User: What surface does this binder cover on its target?

Advisor: A mostly helical patch, rich in aromatic side chains, on a TetR family transcriptional regulator from Weissella koreensis. The 66-residue minibinder lays two helices across it. Structures and binding changes here all come from computation, not from lab measurement.

User: These are the starting sequences.

Target: MNTREQIKIEFLKLIASSSFDKVRISTICKNVNIQRKLFYYYFEDKYALLNDIYQDDLSLNFNISETNKINWKNGAKLLLETYKSRGAFYKNSITVDNNQWHNIFLTHMRALFIRLFNELSANDDRNFYFNATFFSNGWTGIIENWIINDFDIDIAVLIDQFYALIHFTKFNISKWE

Binder: SELTKEEYNKQFKILVSFVMSFIRQKGKKHSIVARGFVQALKDMLEENKDKIDPEVRKKLLEKLNQ

Predicted structure:
């Protein structure tokens, strides 16, 4: 396991059992057995470390061939399973002031919804960004609340309702003009 | 270029109609998504209140609150 990954794993442990403000870079360095210089070689600060983890989890689980329902459904399931499996980290980190999870998730979802609209419509529509922003805001809010409320809804329920909305959108998008 | 006020009015009307249609057809079995997307529209109507006709905004919020 490389040093960059050792730093991230140690940070996940510390955030799961403590508040973000109480986690010290010096404690990370001591527990990983590295100097602070080497930490700063990989990460500018604790916020950069948070953001790297958020982006990695999105990229690994939801960066896809758009291909068919099964692949989309599996990607979303894996992402939500990752959030729940790291639930203490996500719950303790997304409530921190200046946290970027909301913006990172929203930006990623918006790009996916823009791709969806491009595949469903042959016409260039300057409303794609506005409509994609709507869908990404909706999903970001739902998932954020799910994390904050301690994952109180079954993943299968969330995936089923996500799928129902995607199907309803595909069936009705031609009526949006 | 940026949407005009009339284009914002039209797009919000389309999205509210879409969500209300989804609620009517699928909302009982999909209440989490239905409520989440109603809230998303309410938030966007607030964030963009200077870009939309106040009377249109008021009517759309009334529809979302029923």
């Amino acid at each position: 396991m490389n040093t960059r990954e050792q730093i991230k794993i140690e940070f996940l442990k510390l955030i799961a059992s403590s508040s973000f403000d109480k986690v010290r870079i010096s404690t990370i360095c001591k527990n990983v057995n590295i100097q602070r210089k080497l930490f700063y070689y990989y990460f500018e600060d604790k916020y950069a470390l948070l953001n790297d983890i958020y982006q990695d989890d999105l990229s690994l689980n939801f960066n896809i061939s758009e291909t068919n329902k099964i692949n989309w459904k599996n990607g979303a399931k894996l992402l939500l399973e990752t959030y729940k499996s790291r639930g203490a980290f996500y719950k303790n980190s997304i409530t921190v002031d200046n946290n970027q999870w909301h913006n990172i998730f929203l930006t990623h979802m918006r790009a996916l919804f823009i791709r969806l609209f491009n595949e469903l419509s042959a016409n260039d529509d300057r409303n794609f960004y506005f409509n994609a922003t709507f869908f990404s805001n909706g999903w970001t809010g739902i998932i954020e609340n799910w994390i904050i409320n301690d994952f109180d809804i079954d993943i299968a329920v969330l995936i089923d309702q996500f799928y129902a909305l995607i199907h309803f959108t595909k069936f009705n998008i031609s009526k949006w003009e | 270029s940026e949407l005009t006020k009339e284009e914002y009015n039209k797009q919000f009307k389309i999205l509210v109609s879409f969500v209300m249609s989804f609620i009517r057809q699928k909302g009982k079995k999909h209440s989490i998504v239905a409520r989440g997307f109603v809230q998303a529209l309410k938030d966007m109507l607030e964030e963009n209140k200077d870009k939309i006709d106040p009377e249109v905004r008021k009517k759309l919020l009334e529809k979302l609150n029923q």

What does L15D do in the first round?

Advisor: The binder's L15, in helix 1, rests against target F130, F134 and W176. The mutation is predicted to be advantageous and enters the parent sequence, the best design so far. D15 keeps F130 and F134 but leaves W176, while binder Q11 loses its hydrogen bond to target N131. These contacts do not explain the gain.

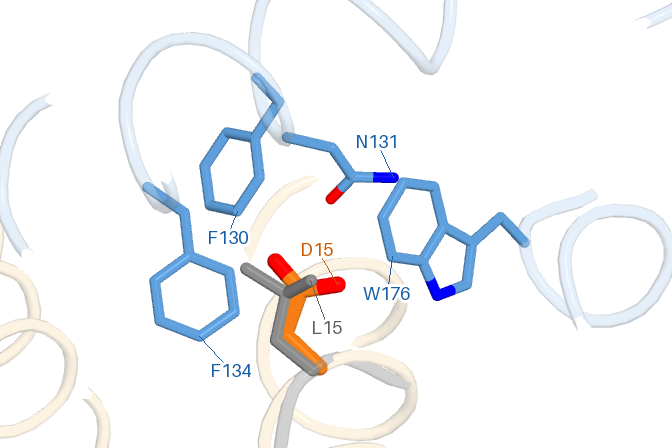
L15D beside target F130, N131, F134 and W176, with the old side chain gray, the new one orange and target residues blue. Dashes in these pictures mark polar contacts in a single prediction; only those that persist from model to model count as bonds in the text.

User: What about S21D with I32P?

Advisor: Binder S21, in helix 1, only grazes target F168. I32, in helix 2, lies against target I153 and Q161, and its backbone hydrogen-bonds to Q161. The pair is predicted to bind much more weakly. D21 meets F168, but P32 retains only I153. Proline has no backbone NH to donate, which may cost the bond, though either mutation could be responsible.

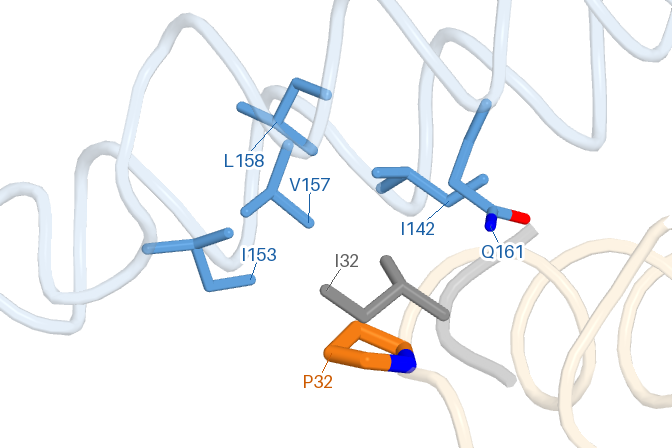
I32P with target I142, I153, V157, L158 and Q161.

User: And Q11N with F37L?

Advisor: Binder Q11 touches target F130 and hydrogen-bonds to N127. F37, in helix 2, nestles among target F134, F135, G138, I142, F162 and L165. Together the mutations are expected to help, and both join D15 in the parent sequence. N11 keeps only F130, and L37 keeps F134, F135 and L165. Binder D15 gains a hydrogen bond to N131, and V33 reaches target W139. Smaller side chains may let their neighbors settle, but neither mutation can be credited alone.

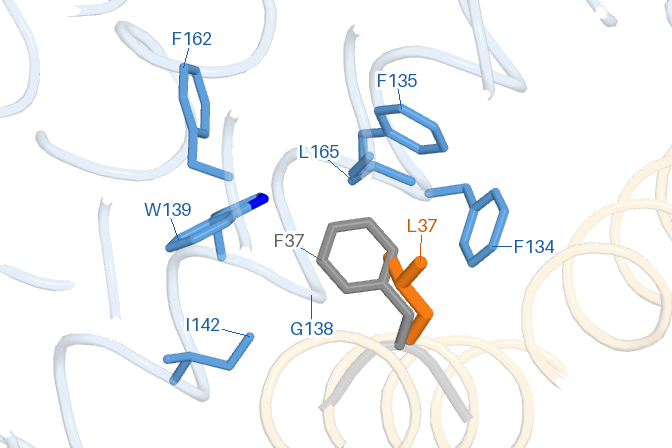
F37L among target F134, F135, G138, W139, I142, F162 and L165.

User: How do K26M and I32S fare?

Advisor: Binder K26, in helix 1, leans on target F168, while I32 holds I153 and Q161. This combination is predicted to be severely damaging. No reliable binding arrangement emerges, so new contacts cannot be described. Losing isoleucine's nonpolar bulk is a possible cause, but this round cannot separate it from K26M.

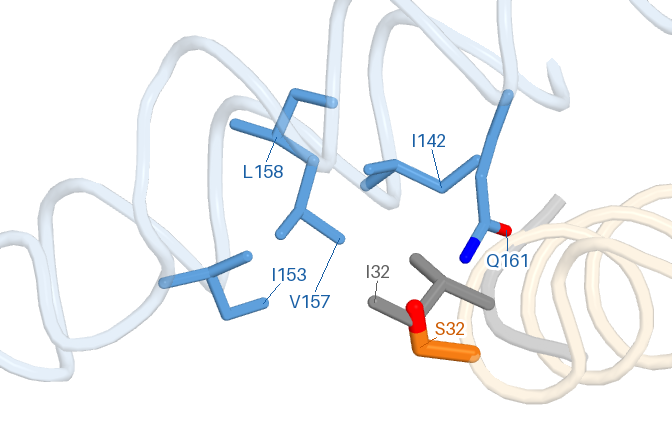
I32S overlaid on the parent sequence's pose, near target I142, I153, V157, L158 and Q161.

User: What happens with F18I?

Advisor: The binder's F18, in helix 1, sits among target F135, L165, F168, T169 and W176. Isoleucine is predicted to be strongly deleterious. It touches only F168 and N172, and the bond from binder D15 to N131 disappears. A shorter, branched side chain probably cannot fill the space a flat ring occupies.

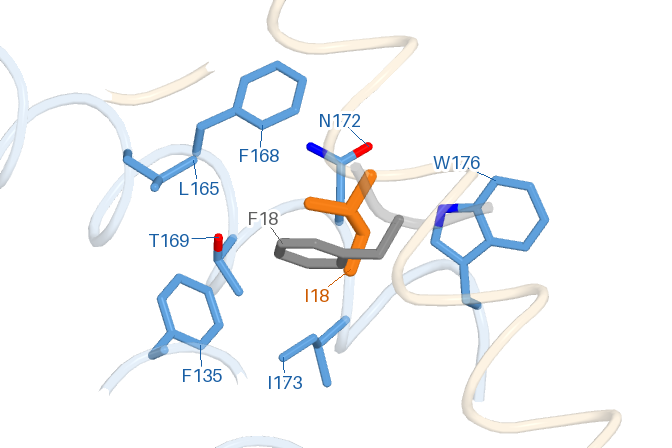
F18I with target F135, L165, F168, T169, N172, I173 and W176.

User: And I32S by itself?

Advisor: Here the binder changes only the residue lying against target I153 and Q161. The prediction is much weaker binding. S32 hydrogen-bonds to Q161 but gives up I153, and neighboring V33 loses both W139 and its backbone bond to Q161. Isoleucine's bulk likely seats this end of helix 2, so I32S could suffice to explain the result with K26M.

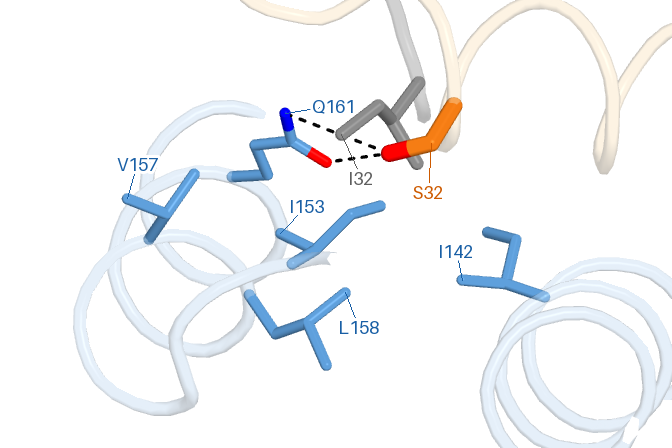
I32S with target I142, I153, V157, L158 and Q161.

User: What does F18Y do?

Advisor: It adds a hydroxyl to the binder ring that contacts target F135, L165, F168, T169 and W176. That is expected to hurt badly. Y18 hydrogen-bonds to T169 and reaches N172, but loses L165. Taken with F18I, this suggests a site fitted to phenylalanine's shape, where an extra hydrogen bond does not repay a poorer fit.

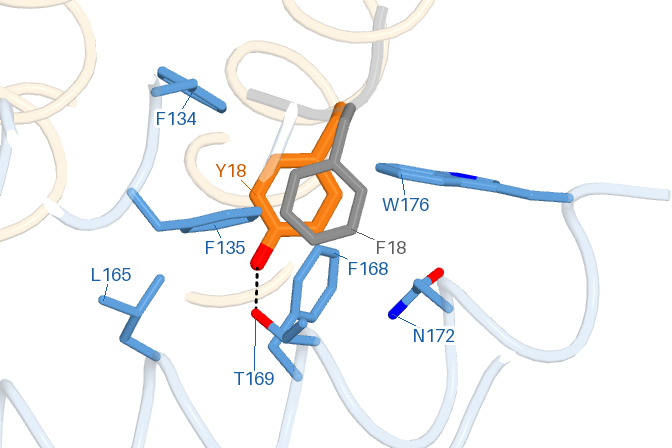
F18Y with target F134, F135, L165, F168, T169, N172 and W176.

User: How about F12M with H30Y?

Advisor: Binder F12, in helix 1, touches target F130, and H30, in the loop between the helices, touches Q161 and A164. The pair is predicted to be very harmful. Yet M12 still meets F130, and Y30 keeps histidine's partners while adding D160. The contacts offer no clear reason, and the blame cannot be divided.

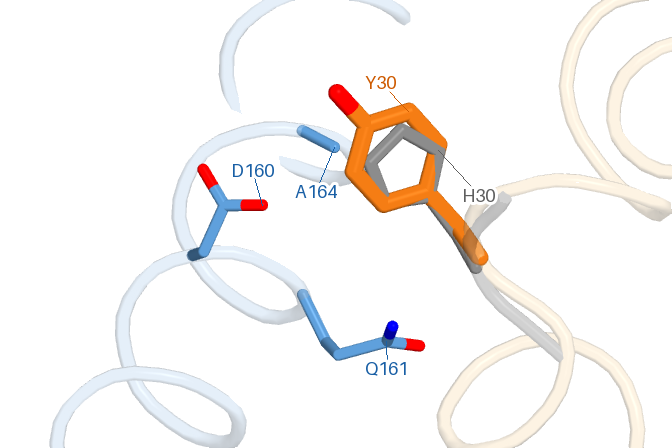
H30Y beside target D160, Q161 and A164.

User: What of F22H with L37V?

Advisor: Binder F22, in helix 1, covers target L165 and F168, while L37 meets F134, F135 and L165. Binding is predicted to be far weaker, and the binder finds no dependable placement. Histidine is more polar than phenylalanine and valine is shorter than leucine, so either might loosen the packing around L165.

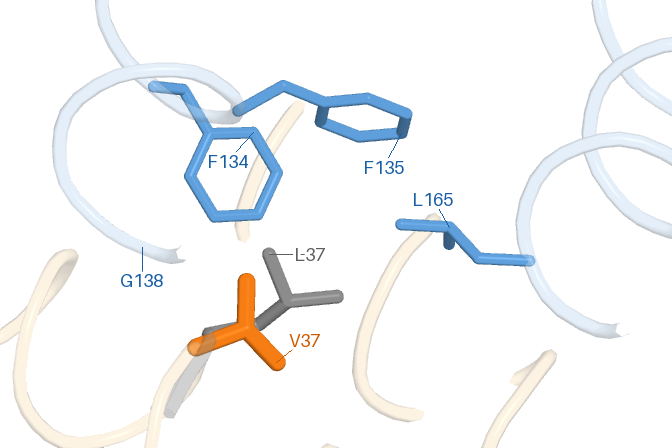
L37V overlaid on the parent sequence's pose, near target F134, F135, G138 and L165.

User: And F22I with Q25L?

Advisor: Both binder residues lie against target F168, with F22 also on L165. These mutations are predicted to be highly damaging, and how the variant would sit is uncertain. Both replacements are hydrophobic, so greasiness alone seems insufficient. The ring at 22 may matter, although it is never changed in isolation.

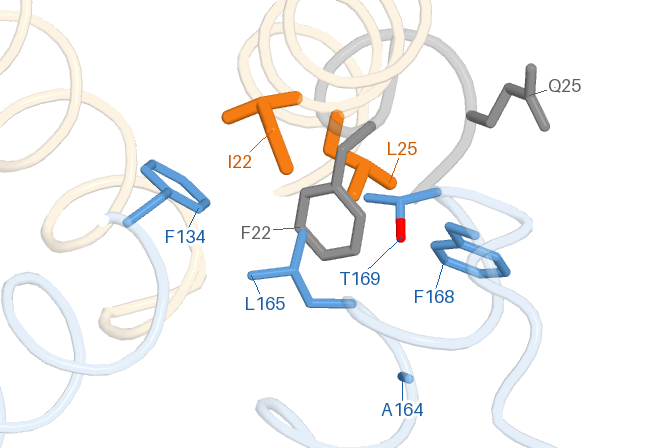
F22I and Q25L with target F134, A164, L165, F168 and T169.

User: What does H30D do?

Advisor: It replaces the binder's loop histidine, which touches target Q161 and A164. The mutation is predicted to be neutral, and the parent sequence keeps H30. D30 has no consistent target partner, while binder I32 picks up I142 and L158. Histidine's contacts appear dispensable, or are offset by that new packing.

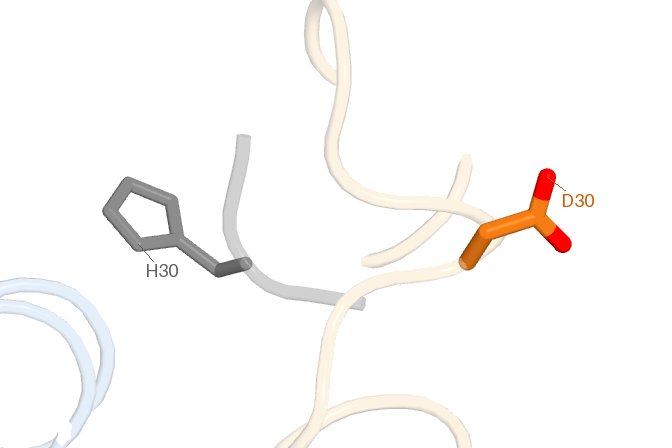
H30D, with the old binder overlaid on the new pose and no target residue near enough to draw.

User: How do S31A and L37H fare?

Advisor: Binder S31, in helix 2, just brushes target Q161, and L37 sits against F134, F135 and L165. The pair is expected to hurt considerably. A31 remains marginal and H37 adds G138 and F162, but the binder shifts, with its L3, Y8 and N11 all leaving target F130. A polar ring in a nonpolar hollow is the likelier cause, though S31A is not excluded.

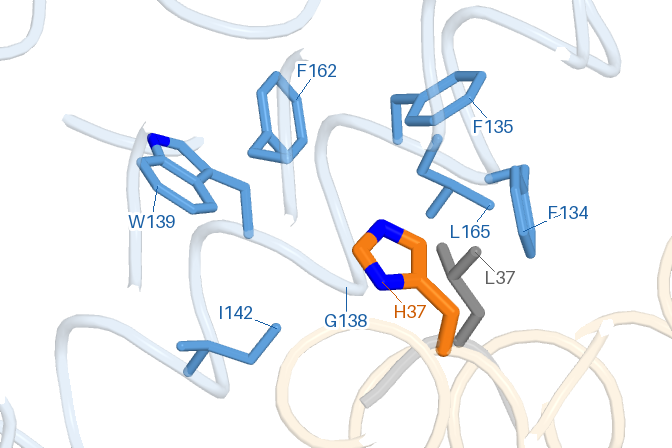
L37H among target F134, F135, G138, W139, I142, F162 and L165.

User: What about L41M?

Advisor: The binder's L41, in helix 2, rests on target F134. Methionine is predicted to be markedly deleterious. M41 still touches F134, but farther along the binder, H30 loses Q161 and A164, and I32 no longer packs against Q161. The longer side chain may nudge the helix out of place.

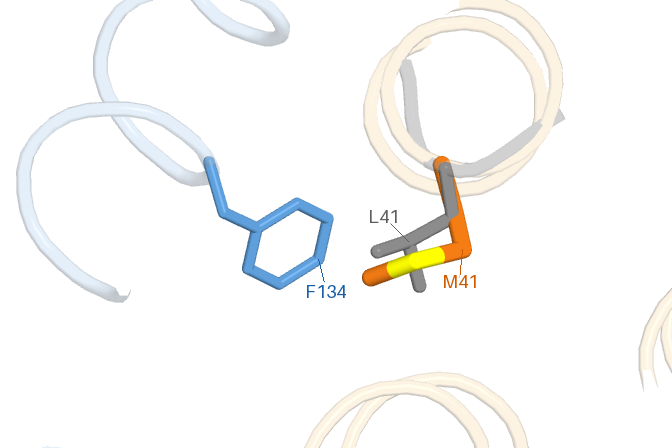
L41M beside target F134.

User: And H30G with V33N?

Advisor: Binder H30 touches target Q161 and A164. V33, in helix 2, contacts W139, Q161 and L165, with a backbone hydrogen bond to Q161. This variant is predicted to bind far more weakly and has no trustworthy placement. Since H30D is tolerated in the predictions, a polar asparagine at 33 is the stronger suspect, though glycine could also loosen the loop.

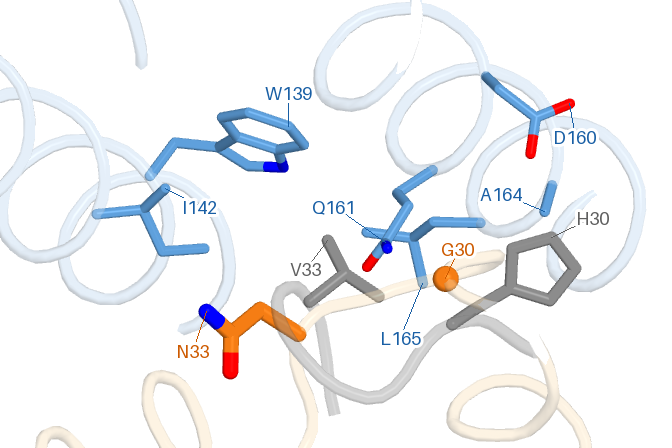
V33N and H30G overlaid on the parent sequence's pose, near target W139, I142, D160, Q161, A164 and L165.

User: What do F18I and I32E do together?

Advisor: Binder F18 fills the site lined by target F135, L165, F168, T169 and W176, and I32 lies on I153 and Q161. The combination is predicted to be severely harmful, leaving the binding arrangement unresolved. F18I already carries a large predicted penalty, so the cost of a charge at 32 is unknown.

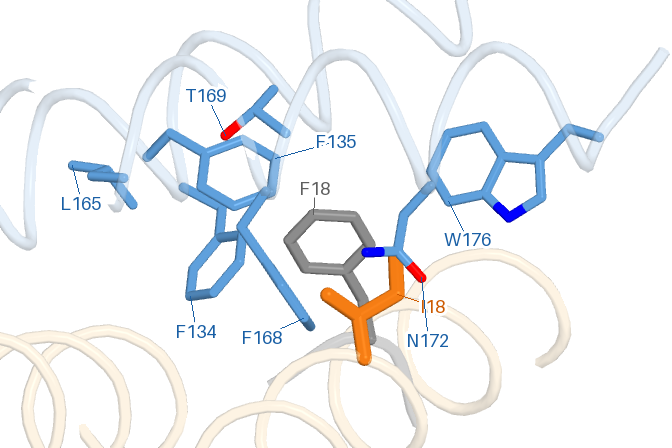
F18I with target F134, F135, L165, F168, T169, N172 and W176.

User: Which design is best overall?

Advisor: The one carrying Q11N, L15D and F37L. It is predicted to bind much more tightly than the start, with a confidently modelled interface.

Final binder: SELTKEEYNKNFKIDVSFVMSFIRQKGKKHSIVARGLVQALKDMLEENKDKIDPEVRKKLLEKLNQ

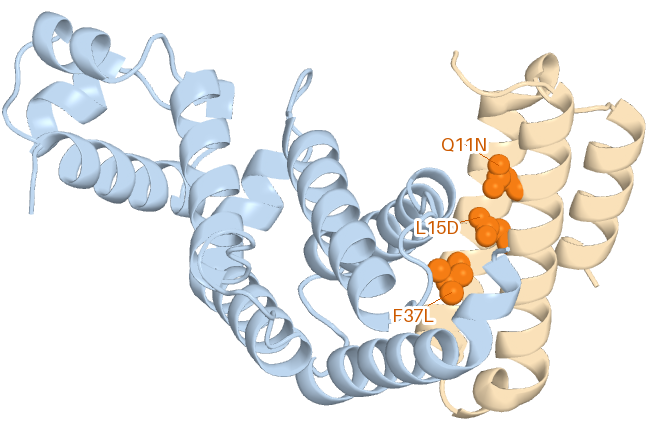
The whole final complex, with the target pale blue, the binder pale orange and side chains that differ from the start as orange spheres.

User: So what does this target want from a binder?

Advisor: The predictions favor a closely fitted nonpolar center. Single mutations support phenylalanine at binder position 18, between target F135, F168 and W176, isoleucine at 32, against I153, and leucine at 41, on F134. Paired mutations suggest, less firmly, phenylalanine at 22, valine at 33 and leucine at 37, all around target L165, with the backbone at 32 and 33 bonded to Q161.

Near target F130 and N131, they favor aspartate at binder 15 and, alongside L37, asparagine at 11. Position 30 tolerates aspartate. They disfavor reshaping position 18, shrinking 32 to serine, lengthening 41 to methionine and, more tentatively, putting polar residues in the center. Added contacts or hydrogen bonds do not by themselves mean tighter predicted binding.